A protein surface that mixes greasy side chains with charged ones poses a double problem: a binder must shield the hydrocarbon from water without burying charges that have no partner. The target here, a BFN domain-containing protein from Calditerrivibrio nitroreducens, offers such a mixture. All structures and binding effects described below are computed, and none has been measured.

Target sequence: MRQFKVKCVVKDPFISSYKVILESIDDSTLLPLPVGPFEAEAIFYVLSSLKKPRPMTYDLMTNILRQLGDVTVNRMFIDTFDDGIFTAKLELNHSGNTLIIDCRPSDGIALSLRMNYPIFIDEHVVQRKKCVSKSCLNEHEKALLEQILMDQEVTYL

Starting binder: NRELYEELFEKLVEQFKEQMREMKKEFREQLKRVREEGGGGEAEELEKELRKLFKFNKEEFKDQLEIYIFVLKDYMEDMEEREERRRRRQ

A model of the two together, with the target as the first chain:
């Protein structure tokens, strides 16, 4: 199991969908996860430190879990990637007993940002998804990026 | 697939070039207002802070572009895997 944190939420520029980008805490490995617009909004609000006047669904779920007193969430983990689908689980402690509950990765991530439990991903999932370092740009891509950023007009303003 | 990647990459680059042009335009307009409305030391300090903010925004823009290139590459891999699965089932 490798530990990841939420880096950002992006709208995919090529299709009408959103992705959460997870980043390994130990290196620069990234893993993109498809998420729905509802879950993307919930994740975005916490990452941006924005608050709505009324609680979102995940805020309510967090409040309920906190009120129960004898339940803690130990972690979320992603243990399967098959046919383009990630499978996630929540590991809970209830009165000293460990419970494993199936969840969507997007829901587990949205709750993790509110409840501050760690996210883990099985090494086999990381390898099957062909997750790559953020710096996997080829030389052509690097040259174009540098050209965009080092425009002389921008440099001499 | 390589041709598709190049087409999507060029579209992504053009979108980011346009965003960069807009960011530069906004910076120039803000800088002009600071110079016209400010006086002496106050204007000079505010201009210094504005240049710092622009540099920060440019670095965030770089990070964003790198992430979108990564998303494009991931999209291309997913498409190739879907096409391979479809062919094997036929």
């Amino acid at each position: 199991m490798r530990q990841f944190k939420v880096k950002c939420v992006v709208k995919d520029p090529f299709i009408s969908s959103y992705k959460v980008i997870l980043e390994s805490i130990d290196d620069s490995t990234l893993l993109p996860l498809p998420v729905g617009p509802f879950e993307a909004e919930a994740i975005f609000y916490v990452l941006s430190s924005l608050k709505k006047p009324r609680p979102m669904t995940y805020d309510l779920m967090t409040n309920i879990l906190r009120q129960l007193g004898d339940v803690t969430v130990n972690r979320m983990f992603i243990d399967t990637f098959d046919d383009g689908i990630f499978t996630a689980k929540l590991e809970l402690n209830h009165s000293g007993n460990t419970l494993i509950i199936d969840c969507r990765p997007s829901d587990g991530i949205a709750l993790s940002l509110r409840m501050n439990y760690p996210i883990f991903i099985d090494e086999h999932v990381v390898q099957r998804k062909k997750c790559v370092s953020k710096s996997c740009l080829n030389e052509h891509e690097k040259a174009l990026l540098e050209q965009i950023l080092m425009d002389q007009e921008v440099t001499y303003l | 697939n390589r041709e598709l990647y190049e087409e999507l990459f060029e579209k992504l680059v053009e979108q980011f070039k346009e965003q960069m042009r807009e960011m530069k335009k906004e910076f120039r307009e803000q800088l002009k207002r600071v110079r016209e409305e400010g006086g002496g030391g106050e204007a000079e300090e505010l201009e210094k802070e504005l240049r710092k903010l622009f540099k920060f925004n440019k670095e965030e823009f770089k990070d964003q572009l790198e992430i979108y290139i990564f998303v494009l590459k991931d999209y291309m891999e997913d498409m190739e895997e879907r096409e391979e699965r479809r062919r094997r089932r036929q």

The starting design, a 90-residue minibinder with two helices, has no reliably modelled position on the target. Each mutant carries edits to the binder and is compared with the baseline, the best design up to that point.

## Mutant 1

Q: What does p.Tyr5Asn+p.Leu72Ile do?

A: The pair is computed to be unfavorable. Neither design docks convincingly, so contacts cannot say why. Asparagine in the first helix and beta-branched isoleucine in the second are both poorer helix formers than the residues they replace, which may contribute. The starting design remains the baseline.

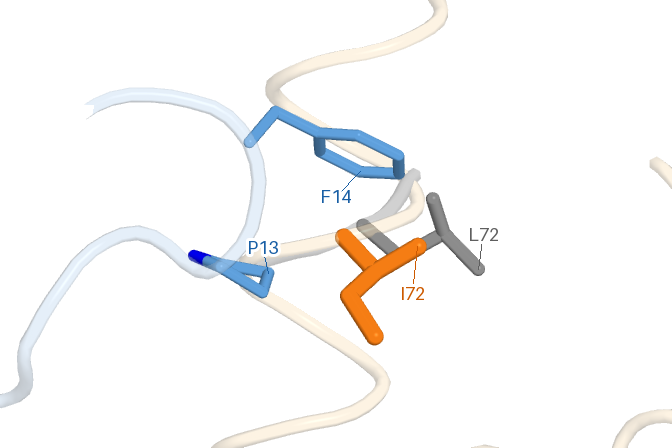
The p.Leu72Ile edit with target Pro13 and Phe14; in the close-ups, old side chains are gray, new ones orange and target residues blue. In every panel, a dashed line is a polar contact in that particular model; only those that persist from model to model count as bonds in the text.

## Mutant 2

Q: How does p.Phe27Met+p.Arg28Lys+p.Val71Lys fare?

A: Predicted affinity decreases, and the edits are dropped. The first helix loses an aromatic ring and trades one positive side chain for another, while the second gains a charge in place of a hydrophobic group. With no dependable pose, the responsible edit is unknown.

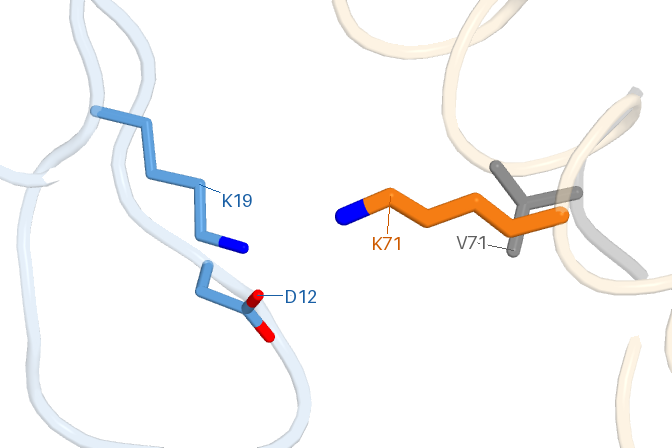
The p.Val71Lys edit with target Asp12 and Lys19, the old binder laid onto the new pose.

## Mutant 3

Q: What comes of p.Tyr68Trp+p.Leu72Met?

A: A predicted loss. These second-helix positions, one turn apart, take a larger ring and a more flexible chain. Docking stays uncertain and offers no explanation, and the baseline stands.

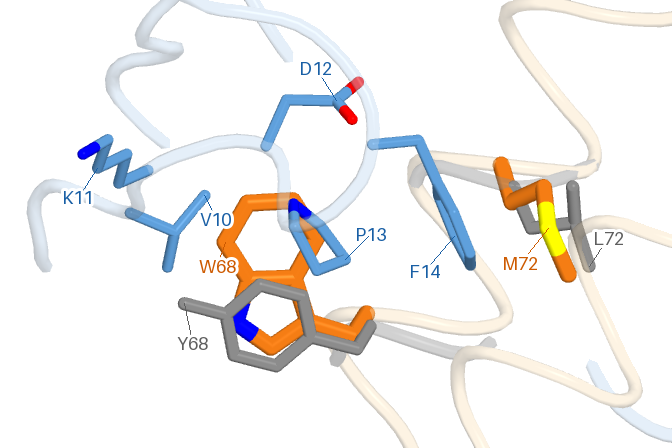
The p.Tyr68Trp and p.Leu72Met edits with target residues Val10 through Phe14.

## Mutant 4

Q: What is the effect of p.Phe9Pro+p.Arg28Lys?

A: This mutant is less likely to bind, by the model, and is discarded. There are no trustworthy contacts to compare. Proline lacks the backbone NH that helical hydrogen bonding needs and may disturb the first helix, though p.Arg28Lys has now appeared in two predicted losses.

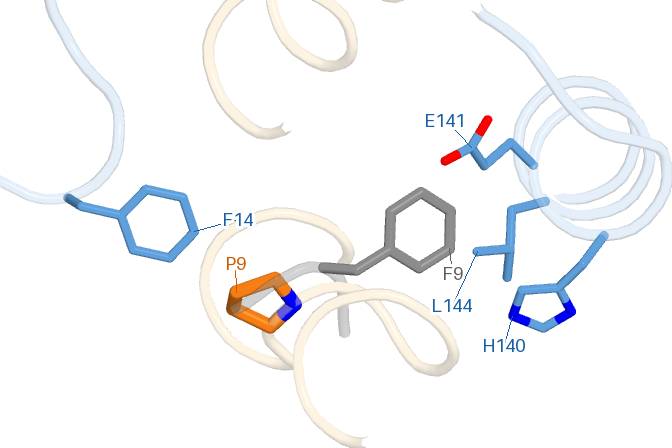
The p.Phe9Pro edit with target Phe14, His140, Glu141 and Leu144.

## Mutant 5

Q: How does p.Met20Tyr+p.Lys24Asn compare?

A: Predicted affinity is essentially unchanged. Unlike the baseline, this mutant has a defined pose: in its first helix, Tyr20 rests against target Leu149 and Gln152, and Asn24 against target Tyr156. These contacts bring no clear advantage, and the edits are not kept.

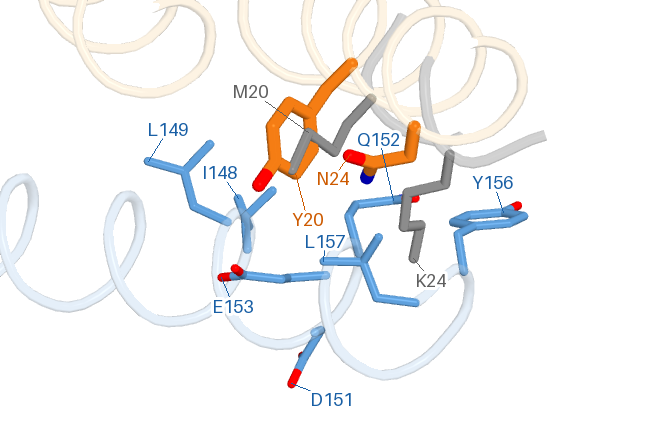
The p.Lys24Asn and p.Met20Tyr edits with target residues including Leu149, Gln152 and Tyr156.

## Mutant 6

Q: And p.Glu6Lys+p.Glu10Trp?

A: The pair is computed to be neutral. Replacing two acids early in the first helix with a base and a large ring leaves the binder's placement unresolved. The baseline stays.

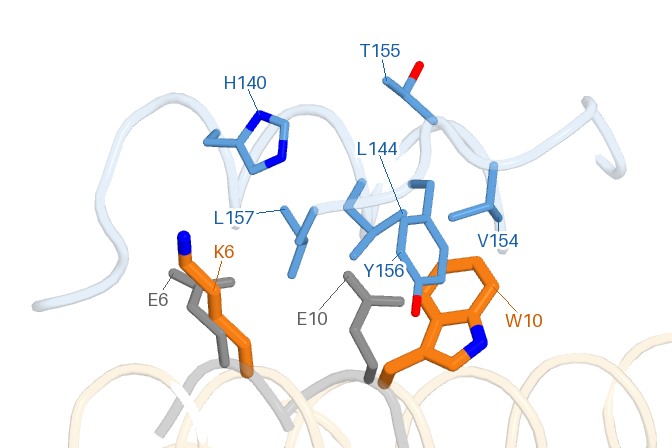
The p.Glu10Trp and p.Glu6Lys edits with target His140, Leu144 and Val154 through Leu157.

## Mutant 7

Q: What happens with p.Phe54Asn+p.Arg89Lys?

A: Predicted affinity decreases, so neither edit is retained. Both lie in the second helix, and neither design docks reliably. Exchanging a broad hydrophobic ring for a small amide is the more drastic change, but its share of the loss is untested.

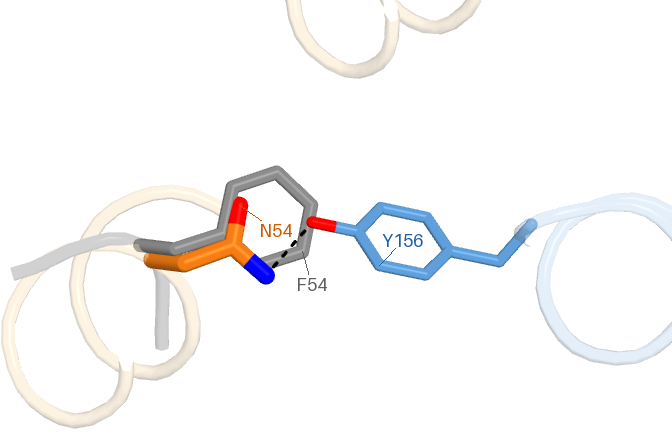
The p.Phe54Asn edit with target Tyr156, the old binder laid onto the new pose.

## Mutant 8

Q: Where does p.Phe9Leu+p.Lys17Tyr lead?

A: To no appreciable predicted change. A pose does emerge, with the binder's first helix against a target helix. Leu9 meets target Leu144, while Tyr17 lies on target Ile148 and Asp151 and hydrogen-bonds to the latter. The pairings are chemically sensible, yet the mutant does not displace the baseline.

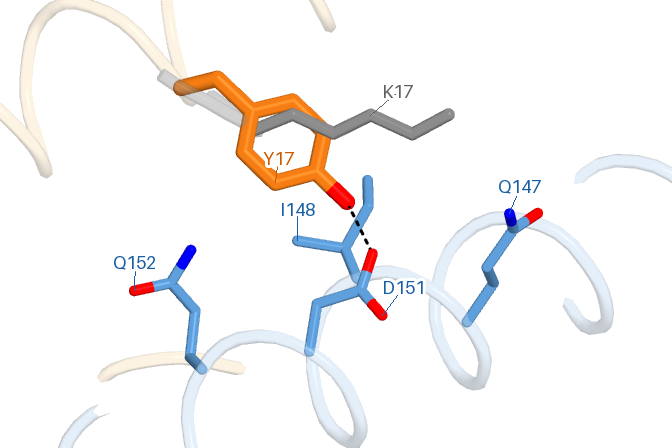
The p.Lys17Tyr edit with target Gln147, Ile148, Asp151 and Gln152.

## Mutant 9

Q: What does the model make of p.Lys62His+p.Leu65Gly?

A: The mutant is about as likely to bind as the baseline, by the model, and is set aside. It has contacts where the baseline has none assignable. On the second helix, His62 hydrogen-bonds to target Glu146 and touches target Leu149. Gly65, lacking a side chain, only grazes target Leu145 and presumably covers little of that greasy surface.

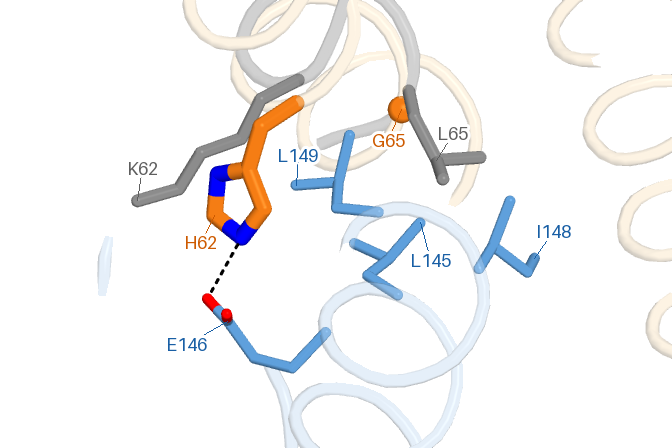
The p.Lys62His and p.Leu65Gly edits with target Leu145, Glu146, Ile148 and Leu149.

## Mutant 10

Q: What follows from p.Glu66Asn+p.Glu77Gln?

A: Predicted affinity holds about level. Turning two second-helix acids into neutral amides yields no settled pose, and the starting design is still the baseline.

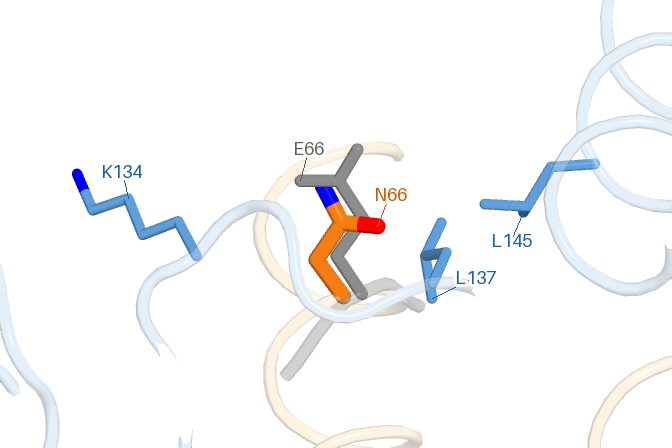
The p.Glu66Asn edit with target Lys134, Leu137 and Leu145.

## Mutant 11

Q: How does p.Tyr5Ala+p.Asp74Tyr turn out?

A: It is a predicted loss and is not carried forward. The first helix gives up a ring, and the second gains one in place of an acid. Uncertain docking leaves the cause open, although both mutants that replace binder Tyr5 fare worse.

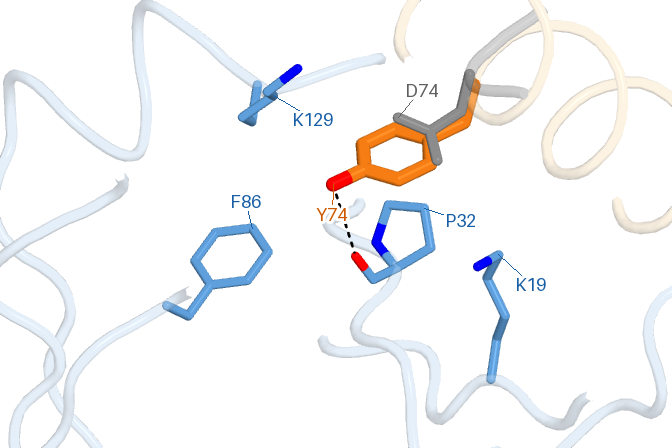
The p.Asp74Tyr edit with target Lys19, Pro32, Phe86 and Lys129.

## Mutant 12

Q: What does p.Lys24Ala+p.Phe54Tyr+p.Val71Leu do?

A: The combination is computed to be favorable and becomes the baseline. The previously unplaced binder now has a defined interface. Ala24, in the first helix, sits against target Asp151. In the second, Tyr54 covers target Val154, and Leu71 contacts target Asp12 and Phe14, where a strand gives way to a loop.

Leucine reaches farther than valine and favors helices, while tyrosine preserves a ring at position 54. Hydrophobic packing at these positions would also fit the earlier predicted losses with Lys71 and Asn54, but none of these edits is tested alone.

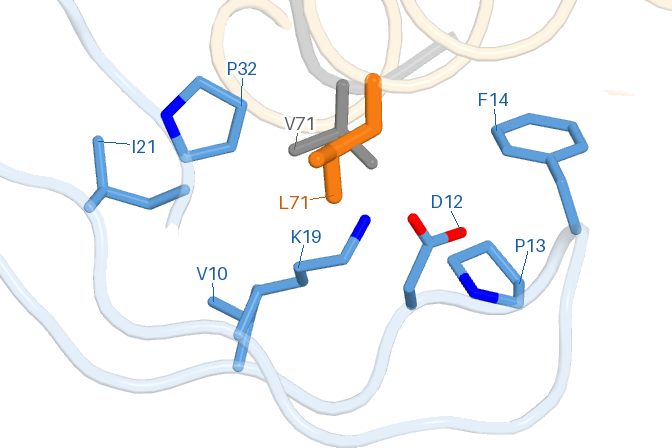
The p.Val71Leu edit with target residues including Asp12, Pro13 and Phe14.

## Mutant 13

Q: How does p.Arg21Glu+p.Arg51Glu fare?

A: The two charge reversals are computed to be roughly neutral and are not kept. In the first helix, Arg21 has no lasting target contact, and Glu21 just brushes target Gln152. In the second, Glu51 loses the hydrogen bond that Arg51 makes to the backbone of target Leu157.

Elsewhere, binder Leu12 picks up target Phe14, and binder Phe16 picks up target Leu145 and Ile148. Binder Met20, Arg28 and Leu31 lose contact with target Ile148, Val154 and Leu157, respectively. These shifts may offset one another.

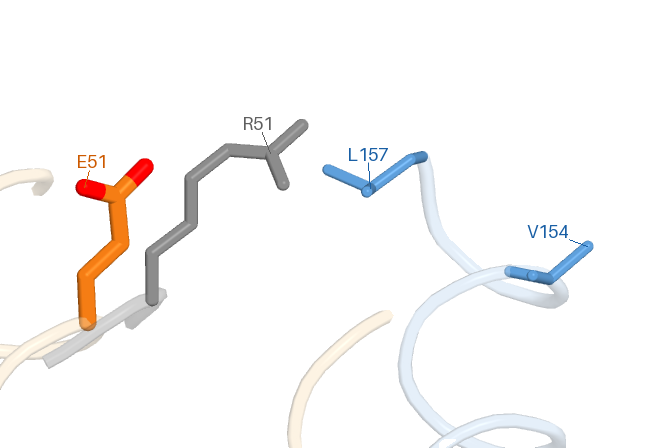
The p.Arg51Glu edit with target Val154 and Leu157.

## Mutant 14

Q: What about p.Arg21Glu+p.Glu47Leu?

A: Predicted affinity stays much the same, and so does the baseline. Glu21 again skims target Gln152, while second-helix position 47 makes no persistent target contact as either glutamate or leucine. Binder Lys58 gains a salt bridge to target Glu153, but the contacts from binder Met20 to target Ile148 and binder Arg51 to target Leu157 disappear. The added leucine apparently finds nothing on the target to cover.

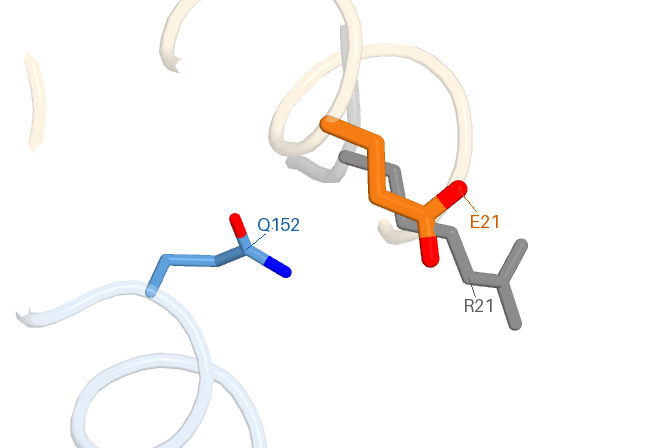
The p.Arg21Glu edit with target Gln152.

## Mutant 15

Q: What is the effect of p.Val13Leu+p.Leu65Met?

A: A large predicted gain, making this the new baseline. In the second helix, Leu65 contacts only target Leu145, whereas Met65 spans target Leu145, Ile148 and Leu149. Its long, flexible chain plausibly fits this hydrophobic helix face better. In the first helix, Val13 rests on target Ile148, while Leu13 lightly touches target Leu144, Leu145 and Ile148.

Binder Leu12 gains target Phe14, and binder Phe16 gains target Leu145 and Ile148, though those contacts also arise in the neutral mutant 13. Binder Arg28, Leu31 and Arg51 all let go of target Leu157. Covering the helix may matter more than holding the chain end, but the two edits' contributions cannot be separated.

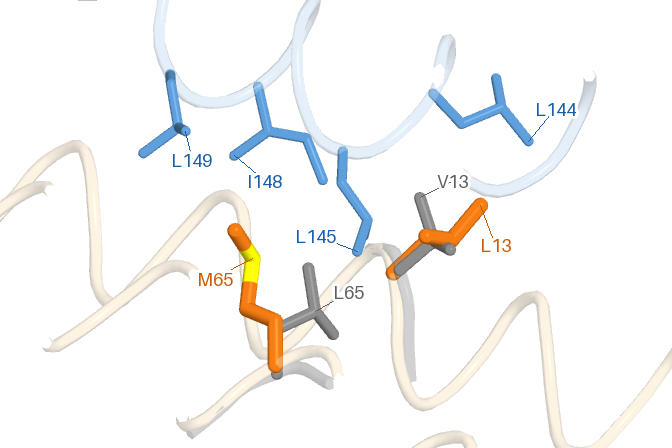
The p.Leu65Met and p.Val13Leu edits with target Leu144, Leu145, Ile148 and Leu149.

## Mutant 16

Q: What comes of p.Lys62Arg+p.Ile69Val?

A: Predicted affinity increases, and both second-helix edits are kept. Like the lysine it replaces, Arg62 forms a salt bridge with target Glu146 and lies against target Leu149. The smaller Val69 keeps isoleucine's contact with target Leu137 but no longer reaches target Leu145.

These local contacts do not explain the gain, which may reflect a subtle reseating. Binder Arg28 regains target Leu157, and binder Arg51 hydrogen-bonds to the backbone of target Val154 and Leu157, while binder Met20 loses target Leu149.

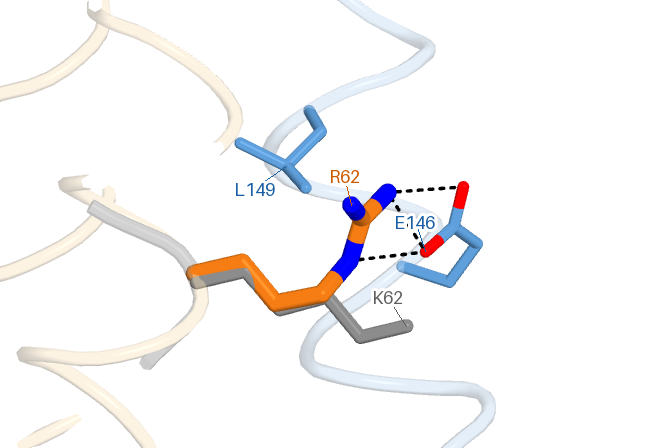
The p.Lys62Arg edit with target Glu146 and Leu149.

## What the target asks of a binder

Mutant 16 is the best design overall, with a confidently modelled interface and a large predicted gain over the start. It carries p.Val13Leu+p.Lys24Ala+p.Phe54Tyr+p.Lys62Arg+p.Leu65Met+p.Ile69Val+p.Val71Leu.

Final binder: NRELYEELFEKLLEQFKEQMREMAKEFREQLKRVREEGGGGEAEELEKELRKLYKFNKEEFRDQMEIYVFLLKDYMEDMEEREERRRRRQ

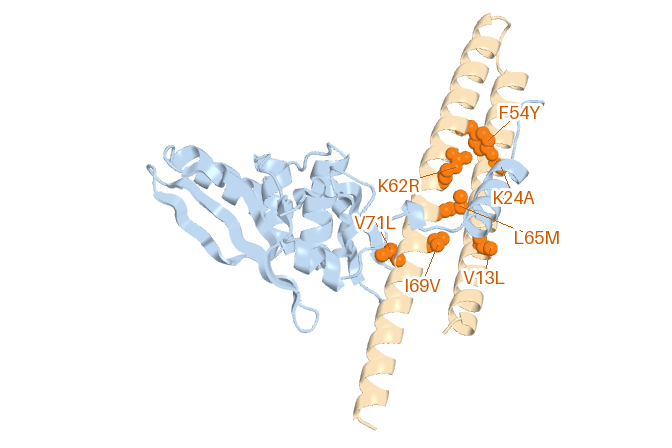
The whole final complex, with the target pale blue, the binder pale orange and side chains that differ from the start as orange spheres.

The predictions favor hydrophobic coverage of two areas. The target's helical face of Leu144, Leu145, Ile148 and Leu149 takes binder Phe9, Leu13, Phe16, Met20 and Met65, with Val69 on nearby target Leu137. The target's Pro13, Phe14 and Ile15 loop takes leucines at binder positions 12, 71 and 72 and tyrosines at 68 and 75. Binder Phe70 adds contacts with target Leu30, Pro32 and Val132.

Around these areas, the modelled interface pairs opposite charges: binder Lys58, Arg62 and Lys73 with target Glu153, Glu146 and Glu141, binder Asp63 with target Lys134, and binder Asp74 and Asp78 with target Lys129. Binder Tyr5 hydrogen-bonds to target Glu141. Near the target's chain end, binder Tyr54 covers target Val154 and hydrogen-bonds to the backbone of target Gln152, beside a compact binder Ala24. Binder Arg35 and Arg51 also bond to the backbone of this tail, although replacing Arg51 in an earlier baseline shows no clear predicted cost.

Since edits always come in groups, the cautions are inferences. The predictions favor avoiding proline within the first helix, a charge at binder position 71, a small polar residue at 54, and replacement of binder Tyr5, Leu72 or Asp74. They show no benefit from hydrophobic bulk placed where it does not reach the target.